User: The target is 7,8-dihydroneopterin aldolase from Alphaproteobacteria, an enzyme of folate synthesis. Where does this 86-residue minibinder sit on it?

Target sequence: MKTEIIIRNLRIHGYHGLKEAEKALGQIFEVDITCDMHTDVPPRDVMEDTVCYGEICDLVVSVSENEVFNLIETLAERIASAIFASFPPIQKVRVEIRKPRAPIRHIVNHVGIAIERDRHG

Starting binder: GLLDRAELVIKVLAKELEKLTGKKGIYDDFVKKLDKAKTKQDYKDILEDVLDQLEEYAEDNPNANPRSIAQNLDGNQYHLDELNAN

Predicted structure:
């Protein structure tokens, strides 16, 4: 069966961005991740057959802390690559990154970007 | 380190507060406070001060205050939380 691992609204502090205030002060980023994997039917109810969403969250934080990017598109790509490298069962990743306090004059709930990557494509 | 980041944050926020309010001397006053700072608690107190003044500005000027990173009080709270935790 196809299994989706879902992480919604992981809030992380980071220094990503082009503006001096972003680089100096940082900001909260909101991150959504969906990871697709295959699981057997019936499932064996064992951790070895799945990927821990807590470990995915830890990896996302680590990617954000280990390098500062000018574009959140680059951060999203780096997260997807790290997930594929660390969790072999995962075959597809969607990463969405939002700046909830984006410095625009329009009233919005969110602006951001999303990417979707297949492991081999 | 932690205190170097706190000092940078305080300076950037003080400069933004001075720009937003149009009041002279705010940045220099915070620099003087930083020059006298010796302990982590001193930096925490100075950071709280600049954040409190930014919060007051935001409450007093809802229509004249364009959104900026310096006015993102939730994000700026991160730095205070780091000082408290370490």
């Amino acid at each position: 069966m196809k299994t989706e691992i879902i992480i919604r609204n992981l809030r992380i502090h980071g220094y990503h961005g082009l503006k001096e205030a972003e680089k100096a002060l940082g900001q909260i980023f909101e991150v959504d991740i969906t990871c697709d994997m295959h699981t057997d039917v019936p499932p064996r109810d064992v951790m070895e057959d799945t990927v821990c969403y807590g470990e995915i969250c830890d990896l996302v934080v680590s990617v954000s802390e280990n390098e500062v990017f000018n574009l959140i598109e680059t951060l999203a790509e780096r997260i997807a690559s790290a997930i594929f490298a660390s969790f072999p069962p995962i075959q597809k990743v969607r990463v969405e990154i939002r700046k909830p306090r984006a410095p625009i004059r329009h009233i919005v709930n969110h602006v951001g970007i999303a990417i979707e990557r297949d492991r081999h494509g | 380190g932690l205190l170097d980041r706190a000092e940078l944050v305080i300076k950037v926020l003080a400069k933004e507060l001075e720009k937003l309010t149009g009041k002279k001397g705010i940045y220099d006053d915070f620099v003087k406070k930083l020059d006298k700072a010796k302990t982590k608690q001193d930096y925490k107190d100075i950071l709280e001060d600049v954040l409190d003044q930014l919060e007051e500005y935001a409450e007093d000027n809802p229509n004249a205050n364009p959104r900026s990173i310096a006015q993102n009080l939730d994000g700026n709270q991160y730095h205070l939380d780091e000082l408290n935790a370490n």

Model: Its first and fourth helices lie against a short target helix bearing Ala24 and Leu25, and reach the target's His13, Tyr15 and the loop around Arg101. All structures and outcomes here are computed, with no experimental check. Each mutant is compared with the parent, the best design so far.

User: Binder Gln71, in the fourth helix, only grazes target Arg101. What does Q71F do?

Model: The mutant is a poorer predicted binder. It cannot be placed reliably on the target, so contacts offer no explanation.

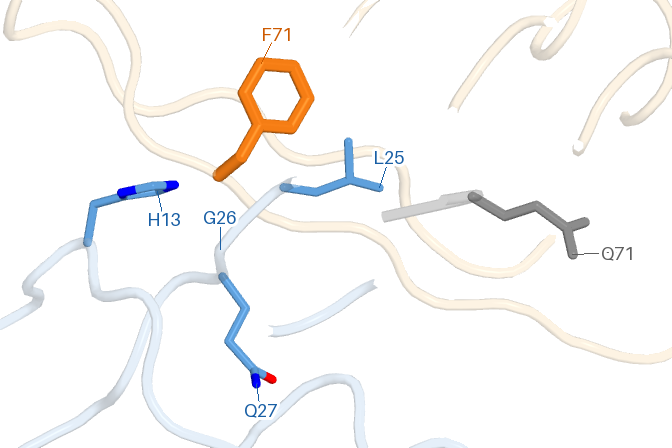
Q71F overlaid on the parent's pose near target His13, Leu25 and Gln27, with the old side chain gray, the new one orange and target residues blue. Only one of the repeated predictions is pictured each time, with dashes for its possible hydrogen bonds; a bond that most other predictions lack is treated as absent in the text.

User: In the same helix, Arg67 lies near target Arg101, and Asn76 brushes target Leu25. What about R67Q+N76G?

Model: Computed binding goes up, and this becomes the parent. The binder shifts, with Gln67 lightly touching the target loop from Ala102 to Val108 and Arg5 gaining a hydrogen bond to the backbone of target Lys23. Relief of repulsion between the arginines may help, though neither change is tested alone.

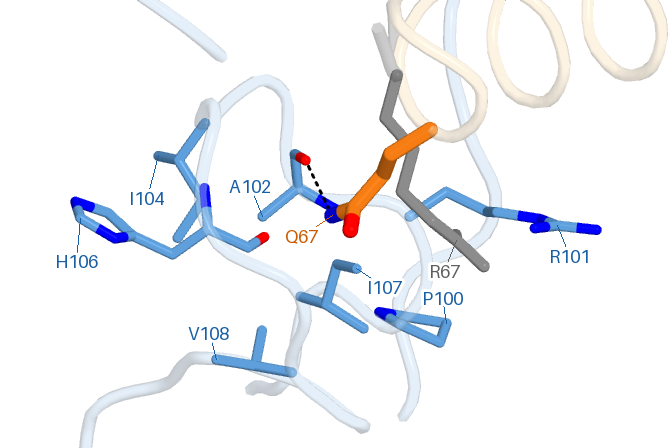
R67Q beside target Arg101, Ala102, Ile104 and Val108.

User: Arg5, in the first helix, rests on target Tyr15 and hydrogen-bonds to the backbone of target Lys23 and Ala24. How does R5K fare?

Model: It is predicted to bind worse. Lysine keeps the Tyr15 and Ala24 contacts but loses the bond to Lys23, probably because its single amine cannot bridge backbone oxygens as arginine's broad guanidinium does.

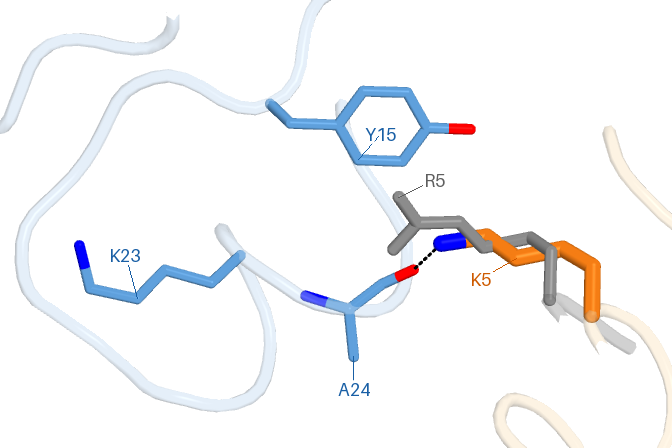
R5K with target Tyr15, Lys23 and Ala24.

User: Binder Gln71 now lies against target Pro103, and Gly75 skims target Leu25. And Q71H+G75Y?

Model: Computed binding is about level, so the parent stays. His71 adds target Gln27 and a bond to the Arg101 backbone, while Tyr75 spreads over target Leu25 to Ile28 and Arg101. The contacts do not explain why this brings no gain.

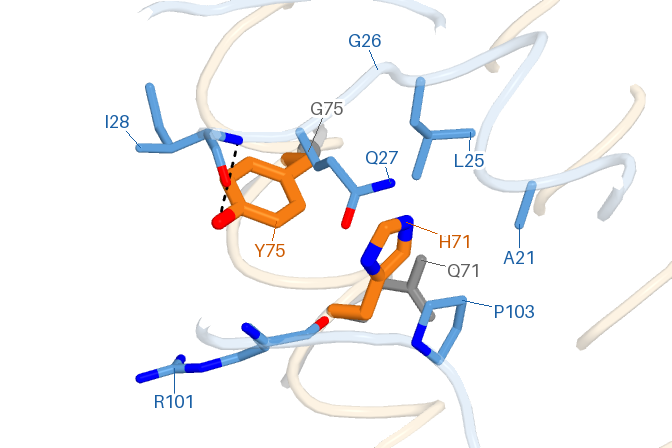
Q71H+G75Y among target Leu25, Gln27, Ile28, Arg101 and Pro103.

User: Asn72, in the fourth helix, makes slight contact with target Ala21 and Leu25. What happens with N72D?

Model: The two designs are much alike by the score, and the parent is kept. Aspartate touches the same residues just as lightly, and neither offers a partner for its charge.

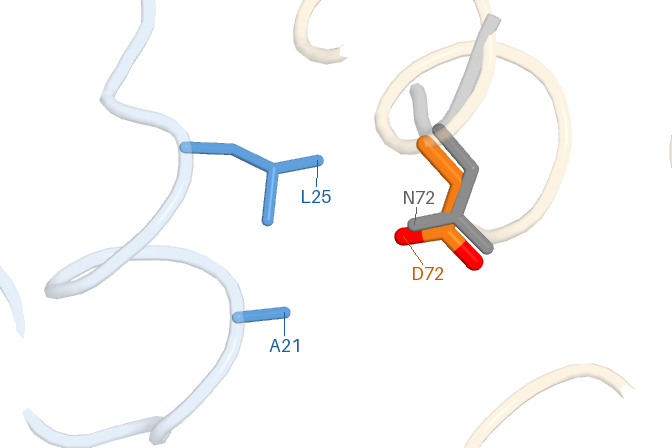
N72D near target Ala21 and Leu25.

User: And N72Y, at that same lightly engaged asparagine?

Model: This mutant is a better predicted binder and becomes the parent. Tyr72 settles against target Ala21, while binder Leu13, Pro66 and Ala70 gain contacts with target Leu25, Ile107 and Arg101, respectively. The ring probably reaches a nonpolar surface that the shorter asparagine and aspartate hardly cover.

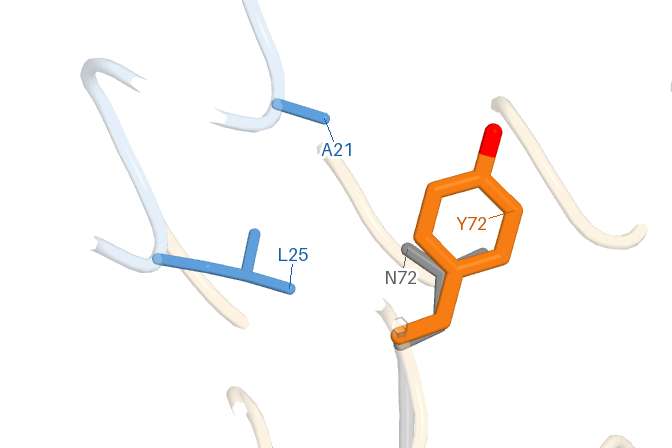
N72Y near target Ala21 and Leu25.

User: Binder Gln71 meets target Pro103, and Tyr78, further along the helix, leans on target His13. What of Q71V+Y78Q?

Model: It is less likely to bind, by the model. Val71 touches target Arg101 and Pro103, but Gln78 scarcely reaches His13, and binder His79 leaves target Tyr15. Lost aromatic packing is a plausible cause, though valine may contribute.

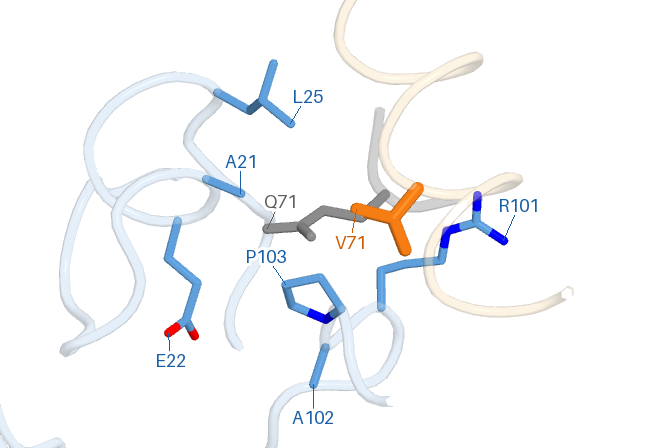
Q71V with target Leu25, Arg101 and Pro103.

User: With those same contacts to target Pro103 and His13 in the parent, how does Q71P+Y78T compare?

Model: Computed binding goes down sharply. Pro71 still meets Pro103, but Thr78 has no lasting contact with the target. Proline may also distort the fourth helix, since it lacks the backbone hydrogen that helical bonding needs.

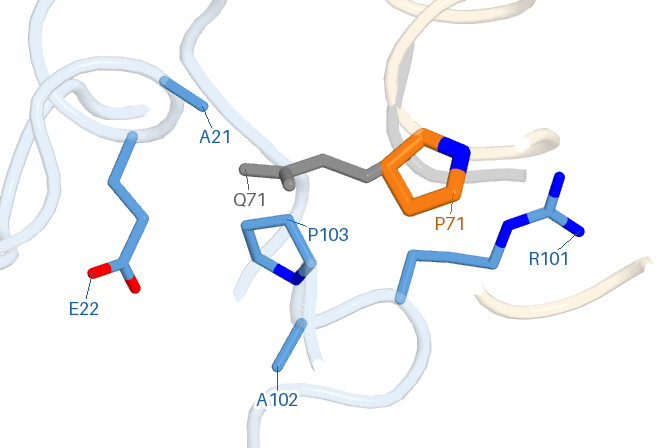
Q71P with target Ala21, Arg101 and Pro103.

User: Binder Arg5 holds target Tyr15 and the Lys23 and Ala24 backbone, while Asp74, in the fourth helix, forms a salt bridge with target Arg101. What does R5L+D74W give?

Model: A far poorer predicted binder. Trp74 reaches target His13, Gln27, Ile28 and Arg101, but the salt bridge is gone, as are the hydrogen bonds from position 5. Added bulk apparently cannot replace these polar links.

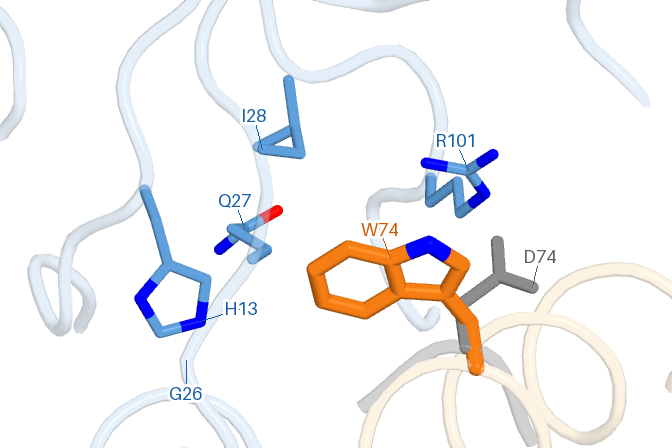
D74W among target His13, Gln27, Ile28 and Arg101.

User: R5V+Q67S replaces that arginine along with binder Gln67, which touches target Ile107 and bonds to the Val108 backbone. What follows?

Model: The mutant is markedly inferior by the score. Val5 makes no stable target contact, and Ser67 bonds to the backbone of target His106 instead. Both side chains may be too short to stand in for the originals.

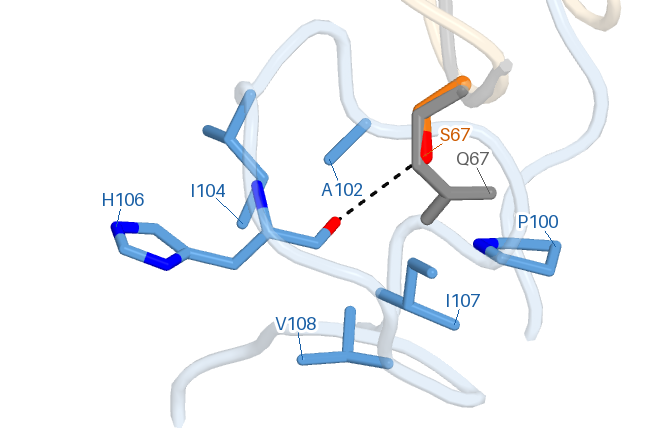
Q67S beside target His106, Ile107 and Val108.

User: What about Q67R+G75A, changing that loop-bound glutamine and the glycine that skims target Leu25?

Model: It is predicted to bind worse. Arg67 bonds to the backbone of target Pro100, Ala102 and Val108, and Ala75 presses on Leu25, but binder Pro66 and Gln71 lose their loop contacts. Positive charge near target Arg101, crowding at position 75, or both could be responsible.

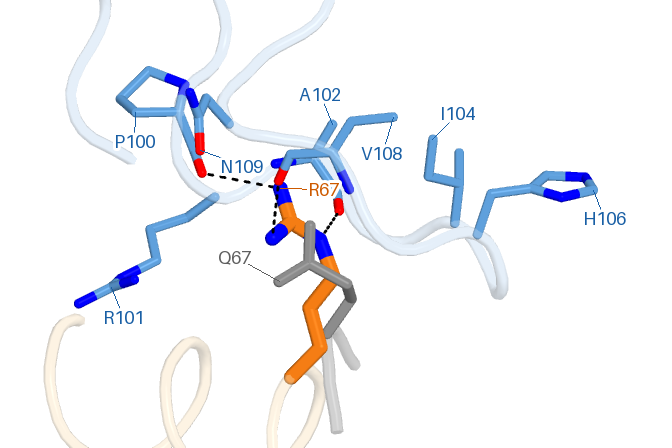
Q67R beside target Pro100, Arg101, Ala102 and Val108.

User: Lys15, in the first helix, pairs with target Glu20, and Ala70, in the fourth, touches target Arg101. How does K15R+A70L do?

Model: Predicted binding hardly moves, and neither change is kept. Arg15 preserves the salt bridge and Leu70 the Arg101 contact, so each seems to do its predecessor's job.

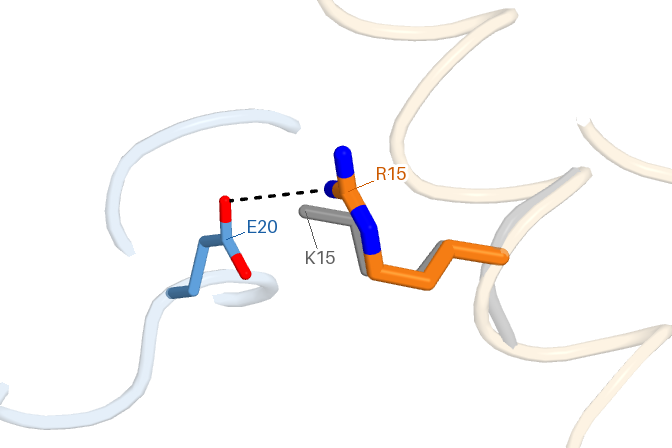
K15R opposite target Glu20.

User: Leu13, in the first helix, sits against target Leu25, and Asp74 pairs with target Arg101. What is the result of L13Y+D74T?

Model: By the model, the mutant is much less likely to bind. No dependable bound arrangement emerges, so any reason is tentative: threonine lacks the charge for the salt bridge, and tyrosine may crowd Leu25.

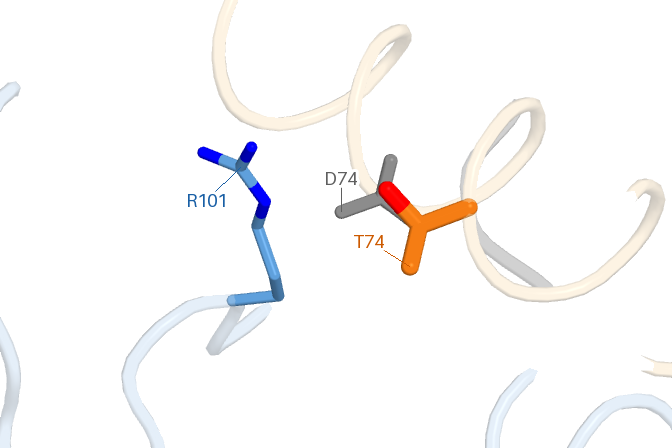
D74T overlaid on the parent's pose beside target Arg101.

User: Val9, one turn earlier in the first helix, also contacts target Leu25. And V9L?

Model: Computed binding goes down. Leu9 still meets Leu25, but binder Glu16 now lies near target Glu20. The longer side chain may nudge the helix and bring these like charges together.

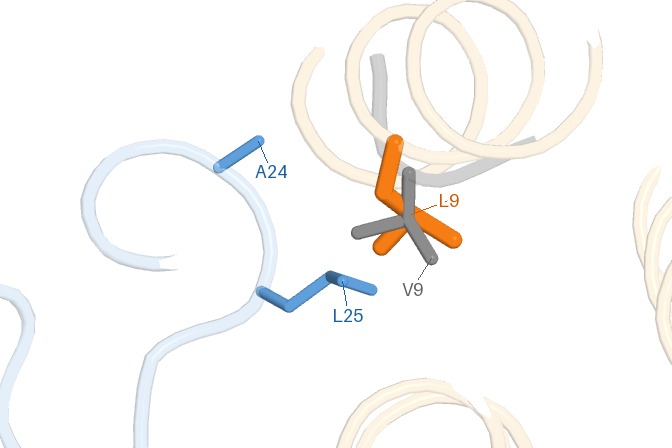
V9L with target Ala24 and Leu25.

User: Binder Val12 touches target Glu20, Ala21 and Ala24. His79, in the fourth helix, contacts target Tyr15 and Leu25 and bonds to the latter's backbone. What does V12I+H79I do?

Model: It is predicted to bind far worse. Ile12 trades Ala21 for Leu25, Ile79 only brushes Tyr15, and binder Lys15 loses its salt bridge. The missing histidine hydrogen bond is a likely cost, though extra bulk at position 12 may matter too.

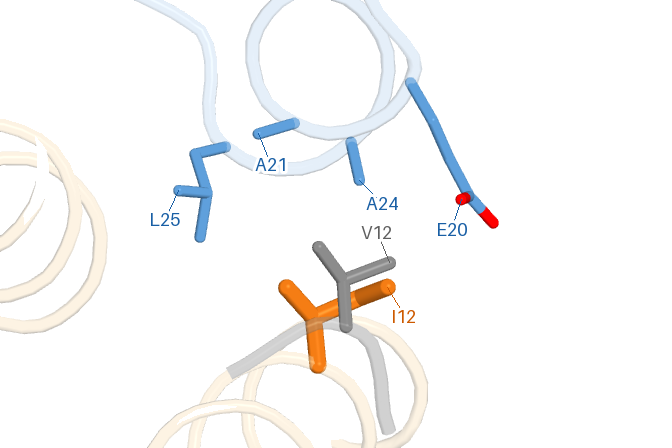
V12I among target Glu20, Ala21, Ala24 and Leu25.

User: What about K15R alone, at the lysine paired with target Glu20?

Model: It roughly ties with the parent by the score, so Lys15 stays. The salt bridge persists, suggesting that either positive side chain serves.

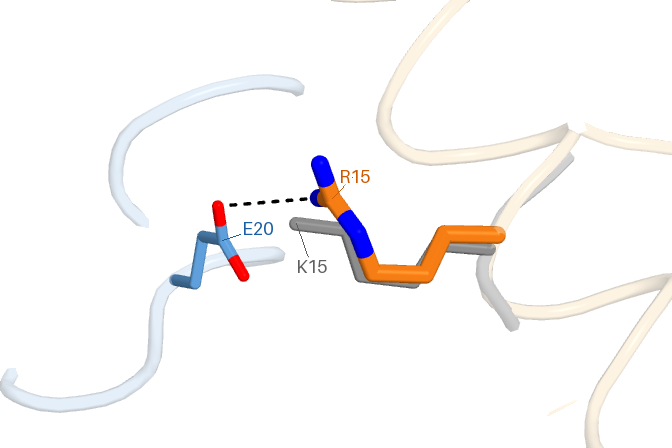
K15R with target Glu20.

User: Binder Gly75 has only a glancing contact with target Leu25. How does G75V fare?

Model: This is a much poorer predicted binder. Val75 presses on Leu25, while binder Val12 and Lys15 lose target Glu20 and Pro66 loses target Ile107. Size alone seems an insufficient reason, since tyrosine is tolerated alongside Q71H. Valine branches right beside the backbone, which may wedge the surfaces apart.

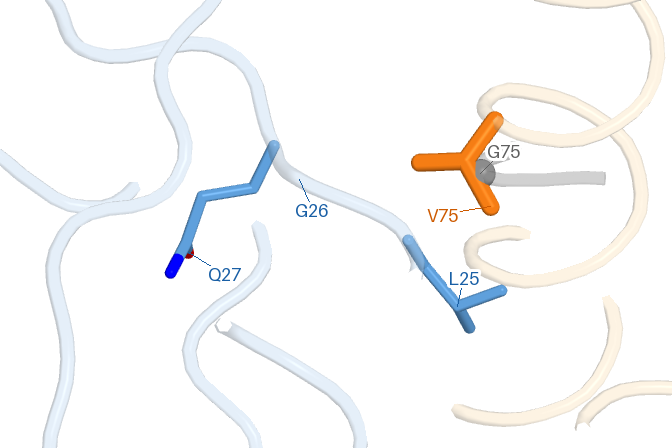
G75V against target Leu25, Gly26 and Gln27.

User: Binder Val12 lies on target Glu20, Ala21 and Ala24, and Gln71 on target Pro103. What happens with V12T+Q71F?

Model: Computed binding goes up greatly, making this the parent. Thr12 contacts target Ala21, Ala24 and Leu25. Phe71 nestles among target Ala21, Glu22, Leu25, Gln27, Arg101 and Pro103, plausibly filling a hollow between helix and loop. Yet Q71F alone is inferior by the score in the starting design, so any benefit seems to depend on Thr12 or the changes already kept.

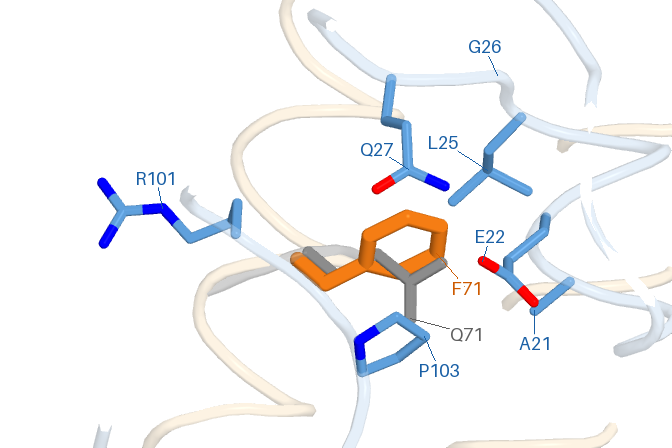
Q71F among target Ala21, Glu22, Leu25, Gln27, Arg101 and Pro103.

User: Asn65, in a binder loop, grazes target Ile104 and Arg105, and Tyr78 rests on target His13. And N65R+Y78W?

Model: The mutant is predicted to bind about as well, so the parent stands. Arg65 lies against Arg105, and Trp78 keeps His13 while adding target Ile28. Another aromatic ring seems acceptable here, though the neighboring positive charges might mask a gain.

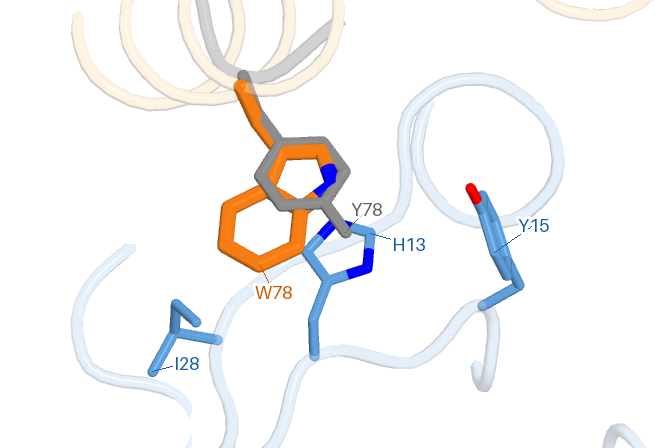
Y78W with target His13, Tyr15 and Ile28.

User: Which design ranks best overall?

Model: The one carrying V12T+R67Q+Q71F+N72Y+N76G. It is a far better predicted binder than the start, with a confidently modelled interface.

Its sequence: GLLDRAELVIKTLAKELEKLTGKKGIYDDFVKKLDKAKTKQDYKDILEDVLDQLEEYAEDNPNANPQSIAFYLDGGQYHLDELNAN

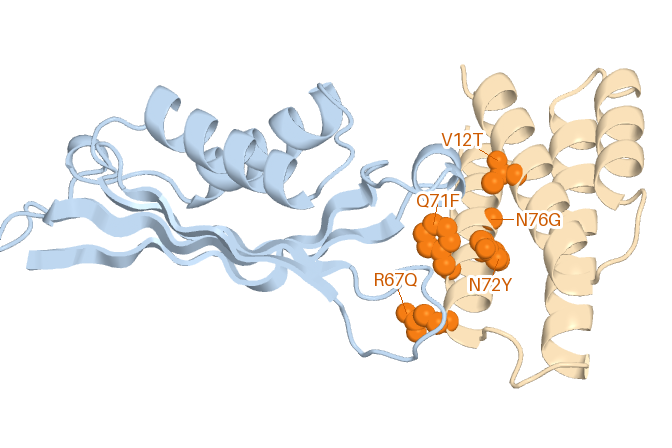
The whole final complex, with the target pale blue, the binder pale orange and side chains that differ from the start as orange spheres.

User: What does this target want from a binder?

Model: The predictions favor nonpolar cover for target Ala21, Ala24 and Leu25, supplied by binder Leu8, Val9 and Leu13 together with a compact Thr12. In the fourth helix they favor tyrosine at 72, glycine at 75 and an aromatic ring at 78 against target His13. In that setting, phenylalanine at 71 spans the target's helix and loop, and neutral glutamine at 67, introduced along with Gly76, follows the loop backbone.

Polar contacts surround this patch. Binder Arg5 and His79 bond to the backbone at the end of the target helix, Asp74 pairs with target Arg101, and lysine or arginine at 15 pairs with target Glu20.

The predictions disfavor replacing Arg5, even with lysine, lengthening Val9 to leucine, or putting valine at 75. Less certainly, because the evidence comes from paired changes, they also disfavor arginine at 67, proline at 71, a nonaromatic residue at 78, and the loss of Asp74 or His79.